The target was large ribosomal subunit protein bL25 from the Patescibacteria group: MLTLNVKTRDSKNKLNEIRNGGEIPAVFYGREVKSTSISVSASEFKSVWKKGGNSSIINLKGLKDEREAVIHDMDIDPVSNQVRHIDFYIVKKGEKMETTVSLEFVGEAPAVKTLGGVLVKALRELNIEVLPKDLPQHINVDISSLIDMDSQIAVKDLVLPTGVTVTDDAEEVVVLITHAEEEKESEPVDISSIEIEKKGKKEEEPAE

The starting binder was a nanobody, numbered sequentially along its chain: EVQLVESGGGLVQAGGSLRLSCVASGIERRYFMLAWYRQPPGNERDWVATIFRFFRWRADSVKGRFTVSRDNAKNTLYLQMNSLEPEDTATYYCWDDRDTIWGQGTLVTVSS

Folding the sequences together gives this model.
């Protein structure tokens, strides 16, 4: 989890003096959390923001209580690209949240390298439930187990970081190997028929 | 000035479904946090669900039955309520935490 040192400030302080001192004026608030004026080091924030982006959970340190926050809004000077003000939203400790996380496909699939198969990434993101402190940046999918033309990895086969619960269907395919030959010919007959599921919403068609 | 307007309430039998909408107008910022609260008759308002960017939170009492979603293009917050029970009977409010603004509410009645 990313951490950011903050300190409380008097809301009457002149904001340009704070900025001239190398700090960014900020505020935090949340569900049953009173709005509180703080300041943060501009250089420390830039480092944290570069690592986590806008969607990361940040632990705010230097307060009476440690608080977990997300960046709710930023005021950025369009000319200098300097951050002028930050709004933090405080998330409750112990309260699970639902979000999506990217899948990173790692390794090499023997079925592709050795047998000439085609790797098909059916899912690129995963729906999860997690505590703020356990939120991963991504989930690795090791494709080195894809050794045959019939190989696939389903959601149930994924190795999940500690504290992560998947909310997607366990049987849903994440990645698979398919045959390379379907675009070479017009034999456009049948591959698509395998898309039928309990989602039941669609029957399938062949390739065009 | 931000205004919140809820709709979609009504009378439904137990086990049924409803979809509530909250349309926000007067917004000057790209994102804002919205939440659903509900007030059962004669009781205080209870938090139901919150959505912010990619994050969603739900009260334990509605987990598995209610889903919160958002259409940013329409500035509209949705609450999909499934498997409704009589204790879900309440006036449902949309809430904007930053501006501390409530909508006028929409009544949901679940009959047994």
């Amino acid at each position: 989890m990313l951490t950011l040192n903050v300190k409380t400030r008097d809301s009457k302080n002149k904001l340009n003096e704070i900025r001239n001192g190398g700090e960014i004026p900020a505020v935090f608030y949340g569900r049953e959390v009173k709005s509180t004026s703080i300041s943060v080091s501009a250089s420390e924030f830039k480092s944290v923001w570069k690592k986590g982006g806008n969607s990361s959970i940040i632990n705010l340190k230097g307060l009476k209580d440690e608080r977990e926050a997300v960046i709710h809004d930023m005021d950025i000077d369009p000319v200098s690209n300097q951050v002028r003000h930050i709004d933090f939203y405080i998330v409750k400790k112990g309260e699970k949240m639902e979000t999506t996380v990217s899948l990173e496909f790692v390794g090499e699939a023997p079925a592709v390298k050795t047998l000439g198969g085609v790797l098909v990434k059916a899912l690129r993101e995963l729906n999860i439930e997690v505590l703020p402190k356990d939120l991963p940046q991504h989930i690795n999918v090791d494709i080195s187990s894809l050794i045959d033309m019939d190989s696939q990895i389903a959601v149930k086969d994924l190795v999940l970081p500690t504290g992560v619960t998947v909310t997607d269907d366990a049987e849903e395919v994440v990645v698979l190997i398919t045959h390379a030959e379907e675009e070479k010919e017009s034999e456009p007959v049948d591959i698509s028929s395998i898309e039928i599921e309990k989602k039941g919403k669609k029957e399938e068609e062949p390739a065009e | 000035e931000v205004q919140l307007v809820e709709s979609g309430g009504g009378l439904v039998q137990a086990g049924g479904s409803l979809r509530l909408s909250c349309v926000a107008s007067g917004i000057e910022r790209r994102y804002f946090m919205l939440a659903w609260y509900r007030q059962p008759p004669g009781n205080e308002r209870d938090w139901v669900a919150t959505i912010f960017r990619f994050f969603r939170w739900r009260a334990d009492s509605v987990k598995g039955r209610f889903t919160v979603s958002r259409d940013n293009a329409k500035n509209t917050l949705y609450l999909q309520m499934n498997s409704l029970e009589p204790e879900d009977t309440a006036t449902y409010y949309c809430w904007d935490d930053r501006d501390t603004i409530w909508g006028q509410g929409t009544l949901v009645t679940v009959s047994s």

All structures and effects reported here were predicted by a structural model and, although plausible, were not verified by experiment.

The first mutant combined p.Phe32Tyr, p.Phe55Ala, p.Arg56Ile and p.Arg98Lys, and its predicted effect was negative. In the binder's CDR2 loop, Phe55 had rested against a largely hydrophobic target patch of Ser55, Ile57, Val70, Met97, Thr99 and Leu135, of which alanine reached only Met97. In CDR3, Lys98 kept the salt bridge to target Asp87 but lost that to Asp73. Binder positions 32 and 56 retained their contacts. The vacated patch was a plausible cause, although no change was isolated.

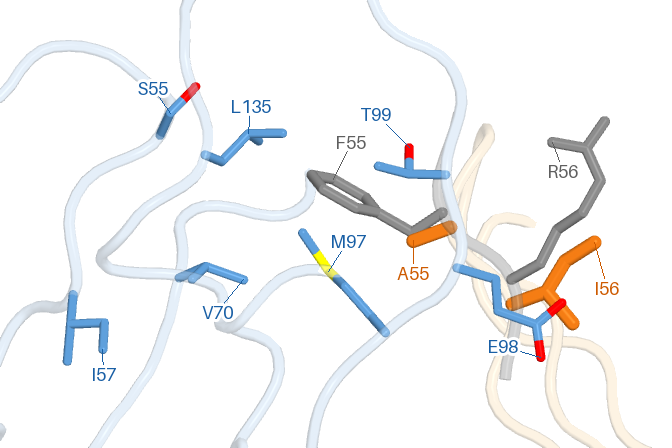
Changes p.Phe55Ala and p.Arg56Ile near target Val70, Met97 and Glu98, with old side chains in gray, new ones in orange and target residues in blue. Each close-up shows one of several predicted models, with close polar atoms joined by dashes; the discussion ignores those that don't recur across predictions.

The single CDR3 change p.Arg98Val was also predicted to be deleterious. Arginine had lain against target His72 and formed salt bridges with Asp73 and Asp87, whereas valine met only target Tyr29. A short, branched side chain probably covered too little of this surface to replace those interactions.

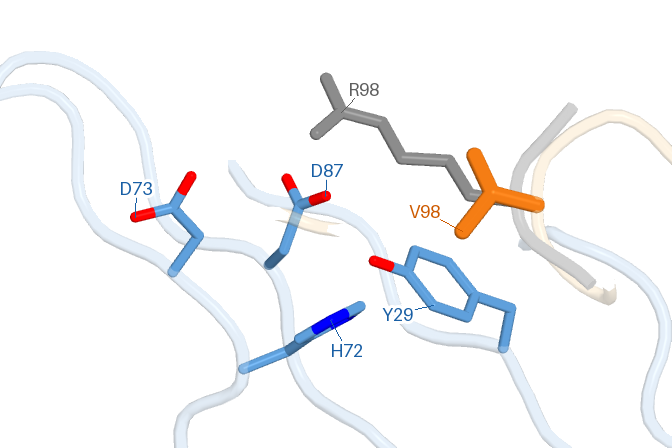
Change p.Arg98Val with target Tyr29, His72, Asp73 and Asp87.

Pairing p.Asp97Tyr with p.Arg98Tyr had a strongly negative predicted effect. In the parent sequence, Asp97 had grazed target Tyr29, Gly30, Arg31 and Tyr89, while Arg98 engaged the target aspartates. The mutant could not be placed reliably on the target, so no new contacts were available to explain the result.

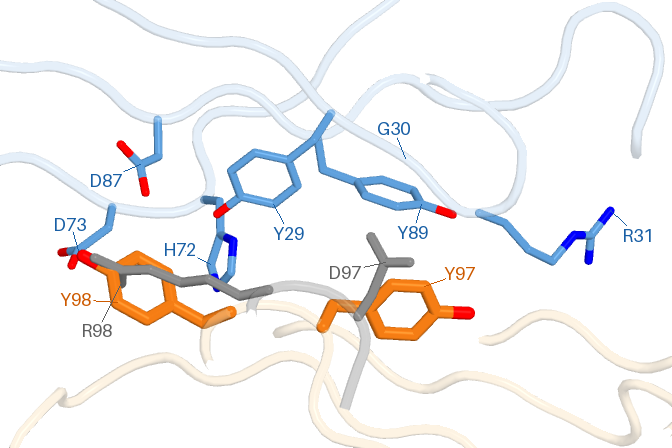
Changes p.Asp97Tyr and p.Arg98Tyr with target Tyr29, Arg31, Asp73, Asp87 and Tyr89.

In CDR2, p.Phe55Ser alone was predicted to be highly deleterious, and no dependable model of the complex emerged. Serine is small and polar, and was presumably a poor substitute for an aromatic ring against target Ile57, Val70, Met97 and Leu135.

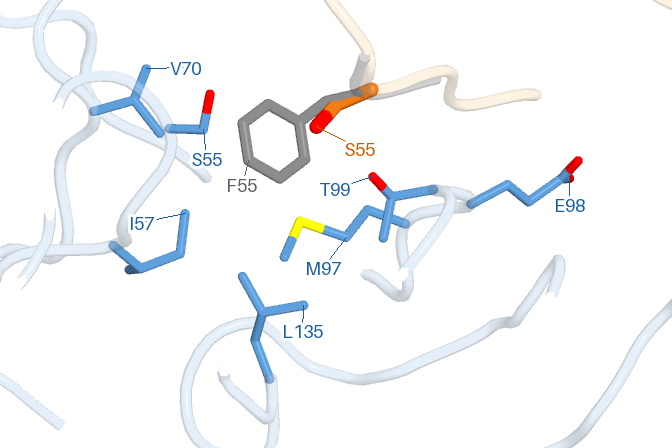
Change p.Phe55Ser, laid onto the pose of the parent sequence, with target Ile57, Val70, Met97 and Leu135.

For p.Phe55Arg, the predicted effect was again strongly negative, and the binding geometry was uncertain. Arginine is large but would bring a charge to the nonpolar patch that phenylalanine had covered, which suggested that bulk alone was insufficient. The starting design remained the parent sequence.

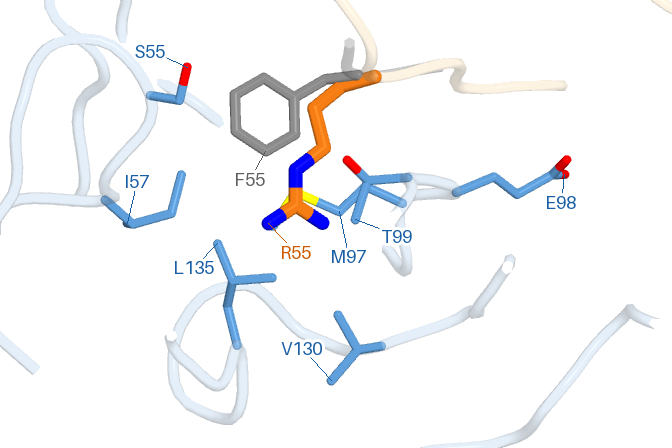
Change p.Phe55Arg, laid onto the pose of the parent sequence, with target Ile57, Met97, Val130 and Leu135.

The CDR1 change p.Leu34Asp was predicted to be beneficial. Leucine had made no persistent contact with the target, and aspartate only brushed target Tyr89, while binder Met33 lost its contact with that tyrosine. These small shifts did not explain the gain. The mutant became the parent sequence.

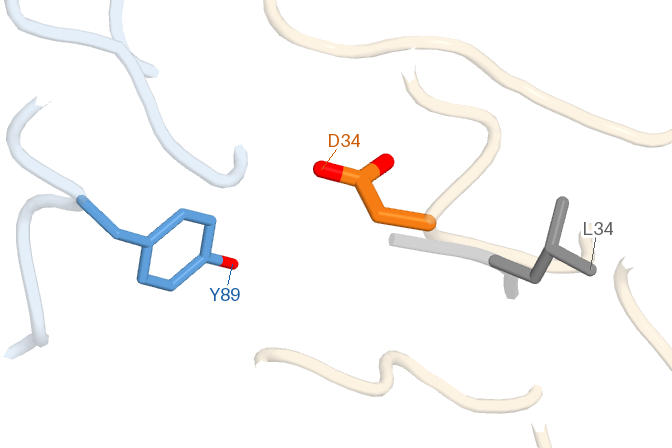
Change p.Leu34Asp beside target Tyr89.

On that background, p.Phe52Ile and p.Arg98Tyr together had a positive predicted effect. In CDR2, Ile52 preserved phenylalanine's contacts with target Val70, His72 and Tyr89, so an aliphatic side chain appeared sufficient there. Binder Arg98 had by now settled against target Tyr29 with a salt bridge to Asp87, and tyrosine kept the former contact while giving up the latter. Binder Phe55 also regained contact with target Ser55. Neither change could be credited separately, but a positive charge at position 98 was evidently dispensable in this setting. Both were carried forward.

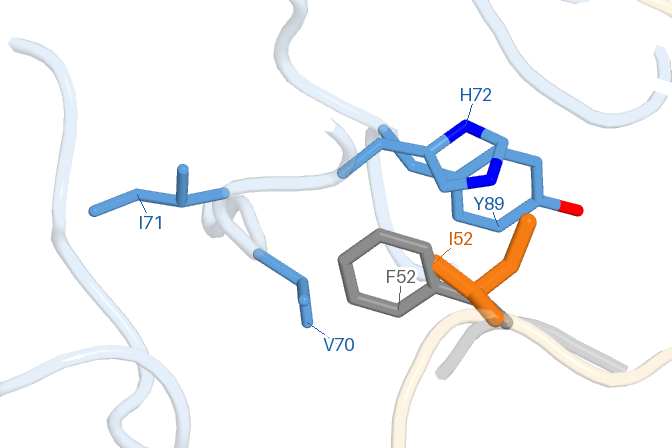
Change p.Phe52Ile with target Val70, Ile71, His72 and Tyr89.

The mutant p.Phe55Leu was predicted to be neutral. Leucine held on to target Val70, Met97 and Thr99 but no longer reached Ser55, Ile57 or Leu135. Nearby, binder Arg53 gained hydrogen bonds to the backbone of target Asn54 and Ile71, and binder Phe54 took over from Ile52 against target Val70. Leucine's hydrophobic character, perhaps aided by these adjustments, probably explained why it was tolerated where serine and arginine were not. Phe55 was retained.

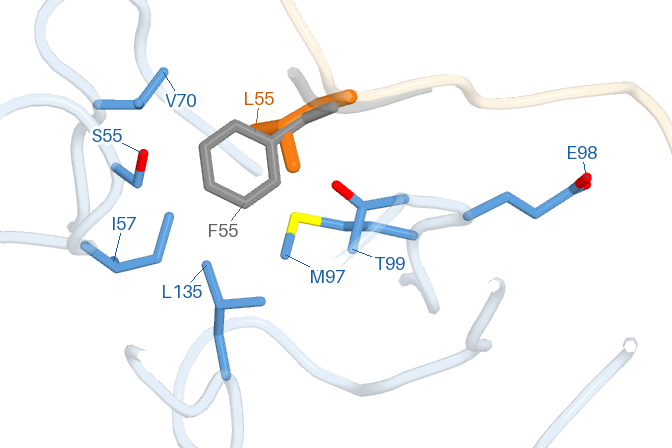
Change p.Phe55Leu with target Ser55, Ile57, Val70, Met97, Thr99 and Leu135.

The combination of p.Arg29Glu, p.Phe54Ile, p.Asp97Phe and p.Tyr98Lys was predicted to be beneficial. In CDR3, Phe97 extended aspartate's contacts with target Tyr29 and Gly30 to Arg31 and Tyr89, a surface suited to an aromatic ring. Binder Lys98 left target Tyr29, formed a salt bridge with Asp73 and lay against Asp87. In CDR2, Ile54 kept the contact with target Ser55 and the backbone hydrogen bond to Thr99, while binder position 29 in CDR1 had no lasting contact before or after. Hydrogen bonds also appeared from binder Asp34 to target His72 and from binder Arg53 to the backbone of target Asn54. The CDR3 contacts offered a plausible but untested explanation, and all four changes entered the parent sequence.

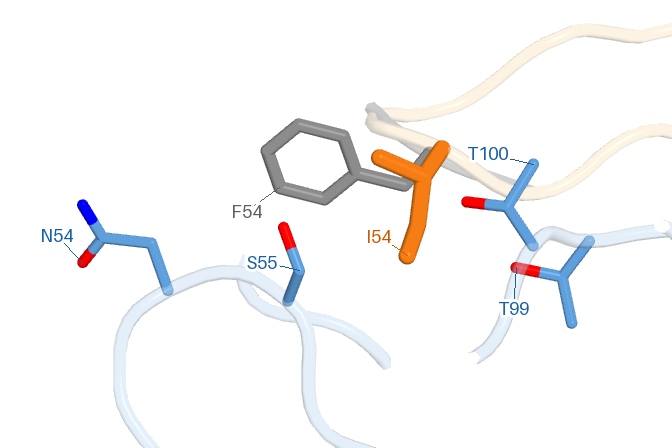
Change p.Phe54Ile with target Asn54, Ser55, Thr99 and Thr100.

The CDR2 change p.Arg56Asn had no appreciable predicted effect. The main-chain hydrogen bond with target Glu98 persisted, and asparagine added close contact and a further hydrogen bond to that residue's backbone, while binder Arg53 lost its bond to target Asn54. Position 56 seemed to act chiefly through its backbone, and the change was not kept.

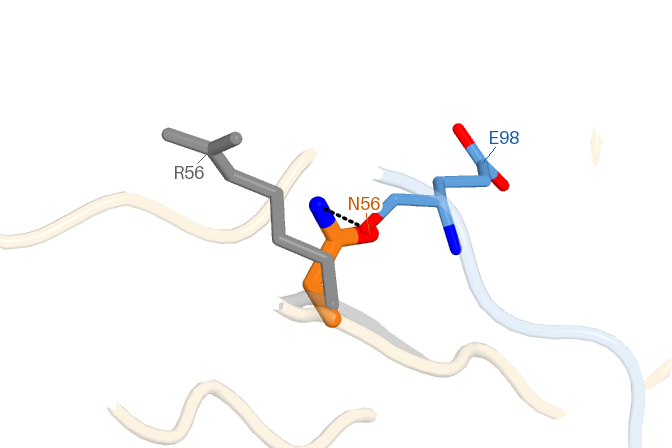
Change p.Arg56Asn beside target Glu98.

Together, p.Arg53Asn and p.Ile54Lys in CDR2 were predicted to be neutral. Asn53 reproduced arginine's hydrogen bonds to the backbone of target Asn54 and Ile71 but not its packing against Asn54 and Val70. Lys54 kept isoleucine's interactions and added a hydrogen bond to the backbone of target Thr100. Gains and losses may have cancelled, and the parent sequence stood.

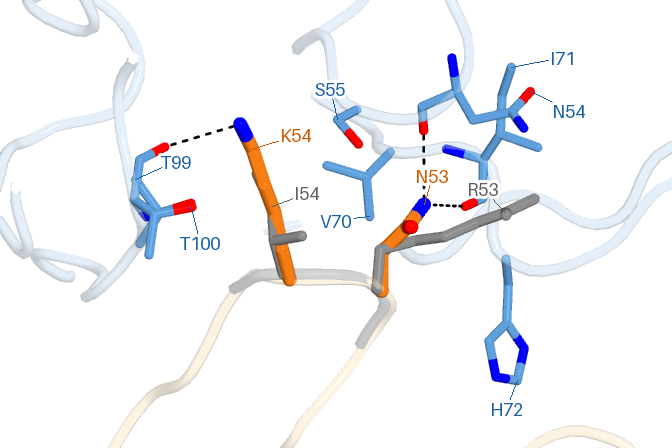
Changes p.Arg53Asn and p.Ile54Lys with target Asn54, Ser55, Val70, Ile71, Thr99 and Thr100.

With p.Phe32Lys and p.Phe97Thr, the predicted effect was likewise negligible. In CDR1, Phe32 had rested on target His72 and Asp73, which lysine only skimmed. Binder Thr97 kept target Tyr29 and Gly30 but lost Arg31 and Tyr89, and the hydrogen bond from binder Asp34 to target His72 disappeared. The contacts did not explain why these losses cost so little, but neither aromatic ring appeared essential. Neither change was adopted.

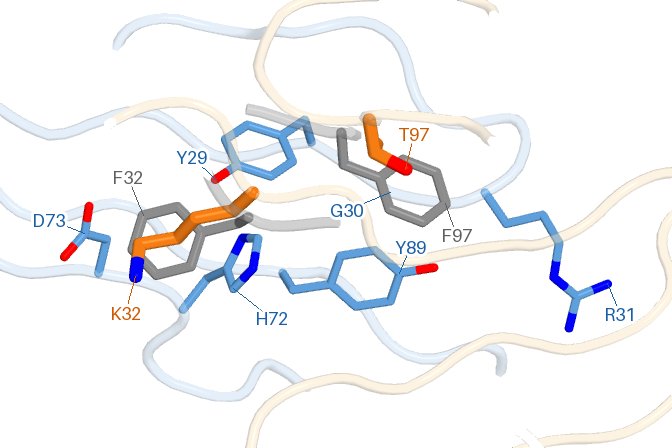
Changes p.Phe32Lys and p.Phe97Thr with target Tyr29, Gly30, Arg31, His72, Asp73 and Tyr89.

A mutant carrying p.Phe32Gln, p.Asp34Gly, p.Phe55Lys and p.Arg56Lys was predicted to be severely deleterious and was discarded. It yielded no trustworthy arrangement on the target. Replacing binder Phe55 with a charged residue at the hydrophobic patch echoed p.Phe55Arg and was a likely cause, although the other changes may have contributed.

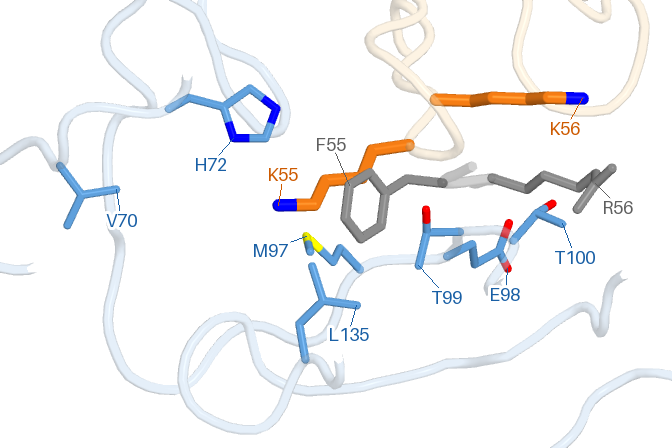
Changes p.Phe55Lys and p.Arg56Lys with target Val70, Met97, Glu98, Thr99 and Leu135.

Combining p.Asp34Pro with p.Thr50Phe produced a large negative predicted effect. In CDR2, Phe50 pressed against target Tyr89, which threonine had only grazed, but binder Pro34 lost the hydrogen bond to target His72. Binder Phe32 also parted from target His72 and Asp73, while binder Met33 moved against His72. Proline may have distorted the end of CDR1, or phenylalanine may have crowded its neighbors. The parent sequence was kept.

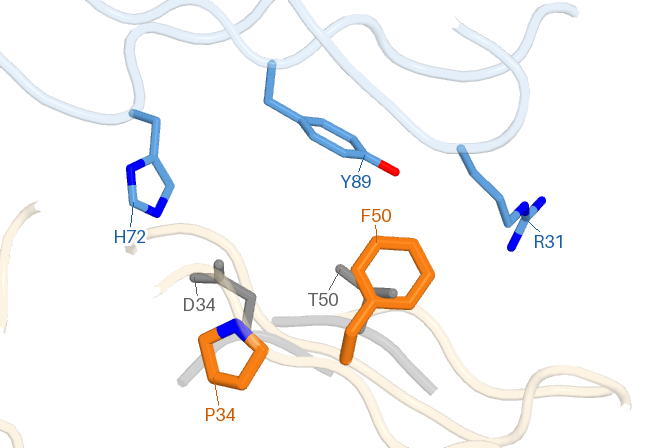
Changes p.Asp34Pro and p.Thr50Phe with target Arg31, His72 and Tyr89.

The CDR3 change p.Phe97Ile was predicted to be neutral and was not retained. Isoleucine maintained the contacts with target Tyr29, Gly30 and Tyr89 and lost only Arg31, suggesting that a smaller nonpolar side chain covered this surface adequately.

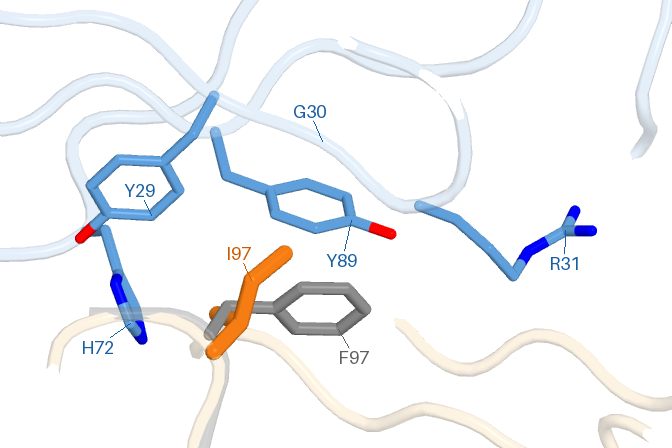
Change p.Phe97Ile with target Tyr29, Gly30, Arg31 and Tyr89.

The best design overall carried p.Arg29Glu, p.Leu34Asp, p.Phe52Ile, p.Phe54Ile, p.Asp97Phe and p.Arg98Lys. Their combined predicted effect relative to the start was strongly positive, and the interface was modelled with confidence.

Its sequence was: EVQLVESGGGLVQAGGSLRLSCVASGIEERYFMDAWYRQPPGNERDWVATIIRIFRWRADSVKGRFTVSRDNAKNTLYLQMNSLEPEDTATYYCWDFKDTIWGQGTLVTVSS

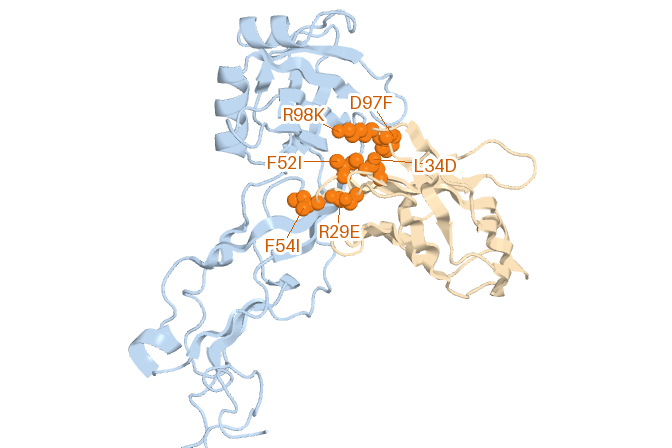
The whole final complex, with the target in pale blue, the binder in pale orange and side chains that differ from the start as orange spheres.

Above all, the predictions favored a sizeable hydrophobic side chain at binder position 55, facing target Ile57, Val70, Met97, Thr99 and Leu135. Phenylalanine and leucine served about equally. Around it, they favored a nonpolar residue at 52 against target Val70, His72 and Tyr89, and hydrogen bonds involving the main chain at binder positions 53, 54 and 56, where different side chains were tolerated. Binder Trp47 and Trp57 supplied further packing, and Arg58 and Lys63 formed salt bridges with target Glu98 and Glu129, respectively, although these binder residues were never varied.

Outside CDR2, the predictions favored aspartate at binder position 34, near target His72, the only change that was beneficial when tested alone. Position 97 accepted phenylalanine or isoleucine against target Tyr29, Gly30 and Tyr89, and threonine in combination. Position 98 appeared to suit a long or large side chain, with lysine reaching target Asp73 and Asp87 in the best design. The clearest feature to avoid was a polar or charged residue at binder position 55. The predictions also disfavored valine at 98, paired tyrosines at 97 and 98, and proline at 34 combined with phenylalanine at 50.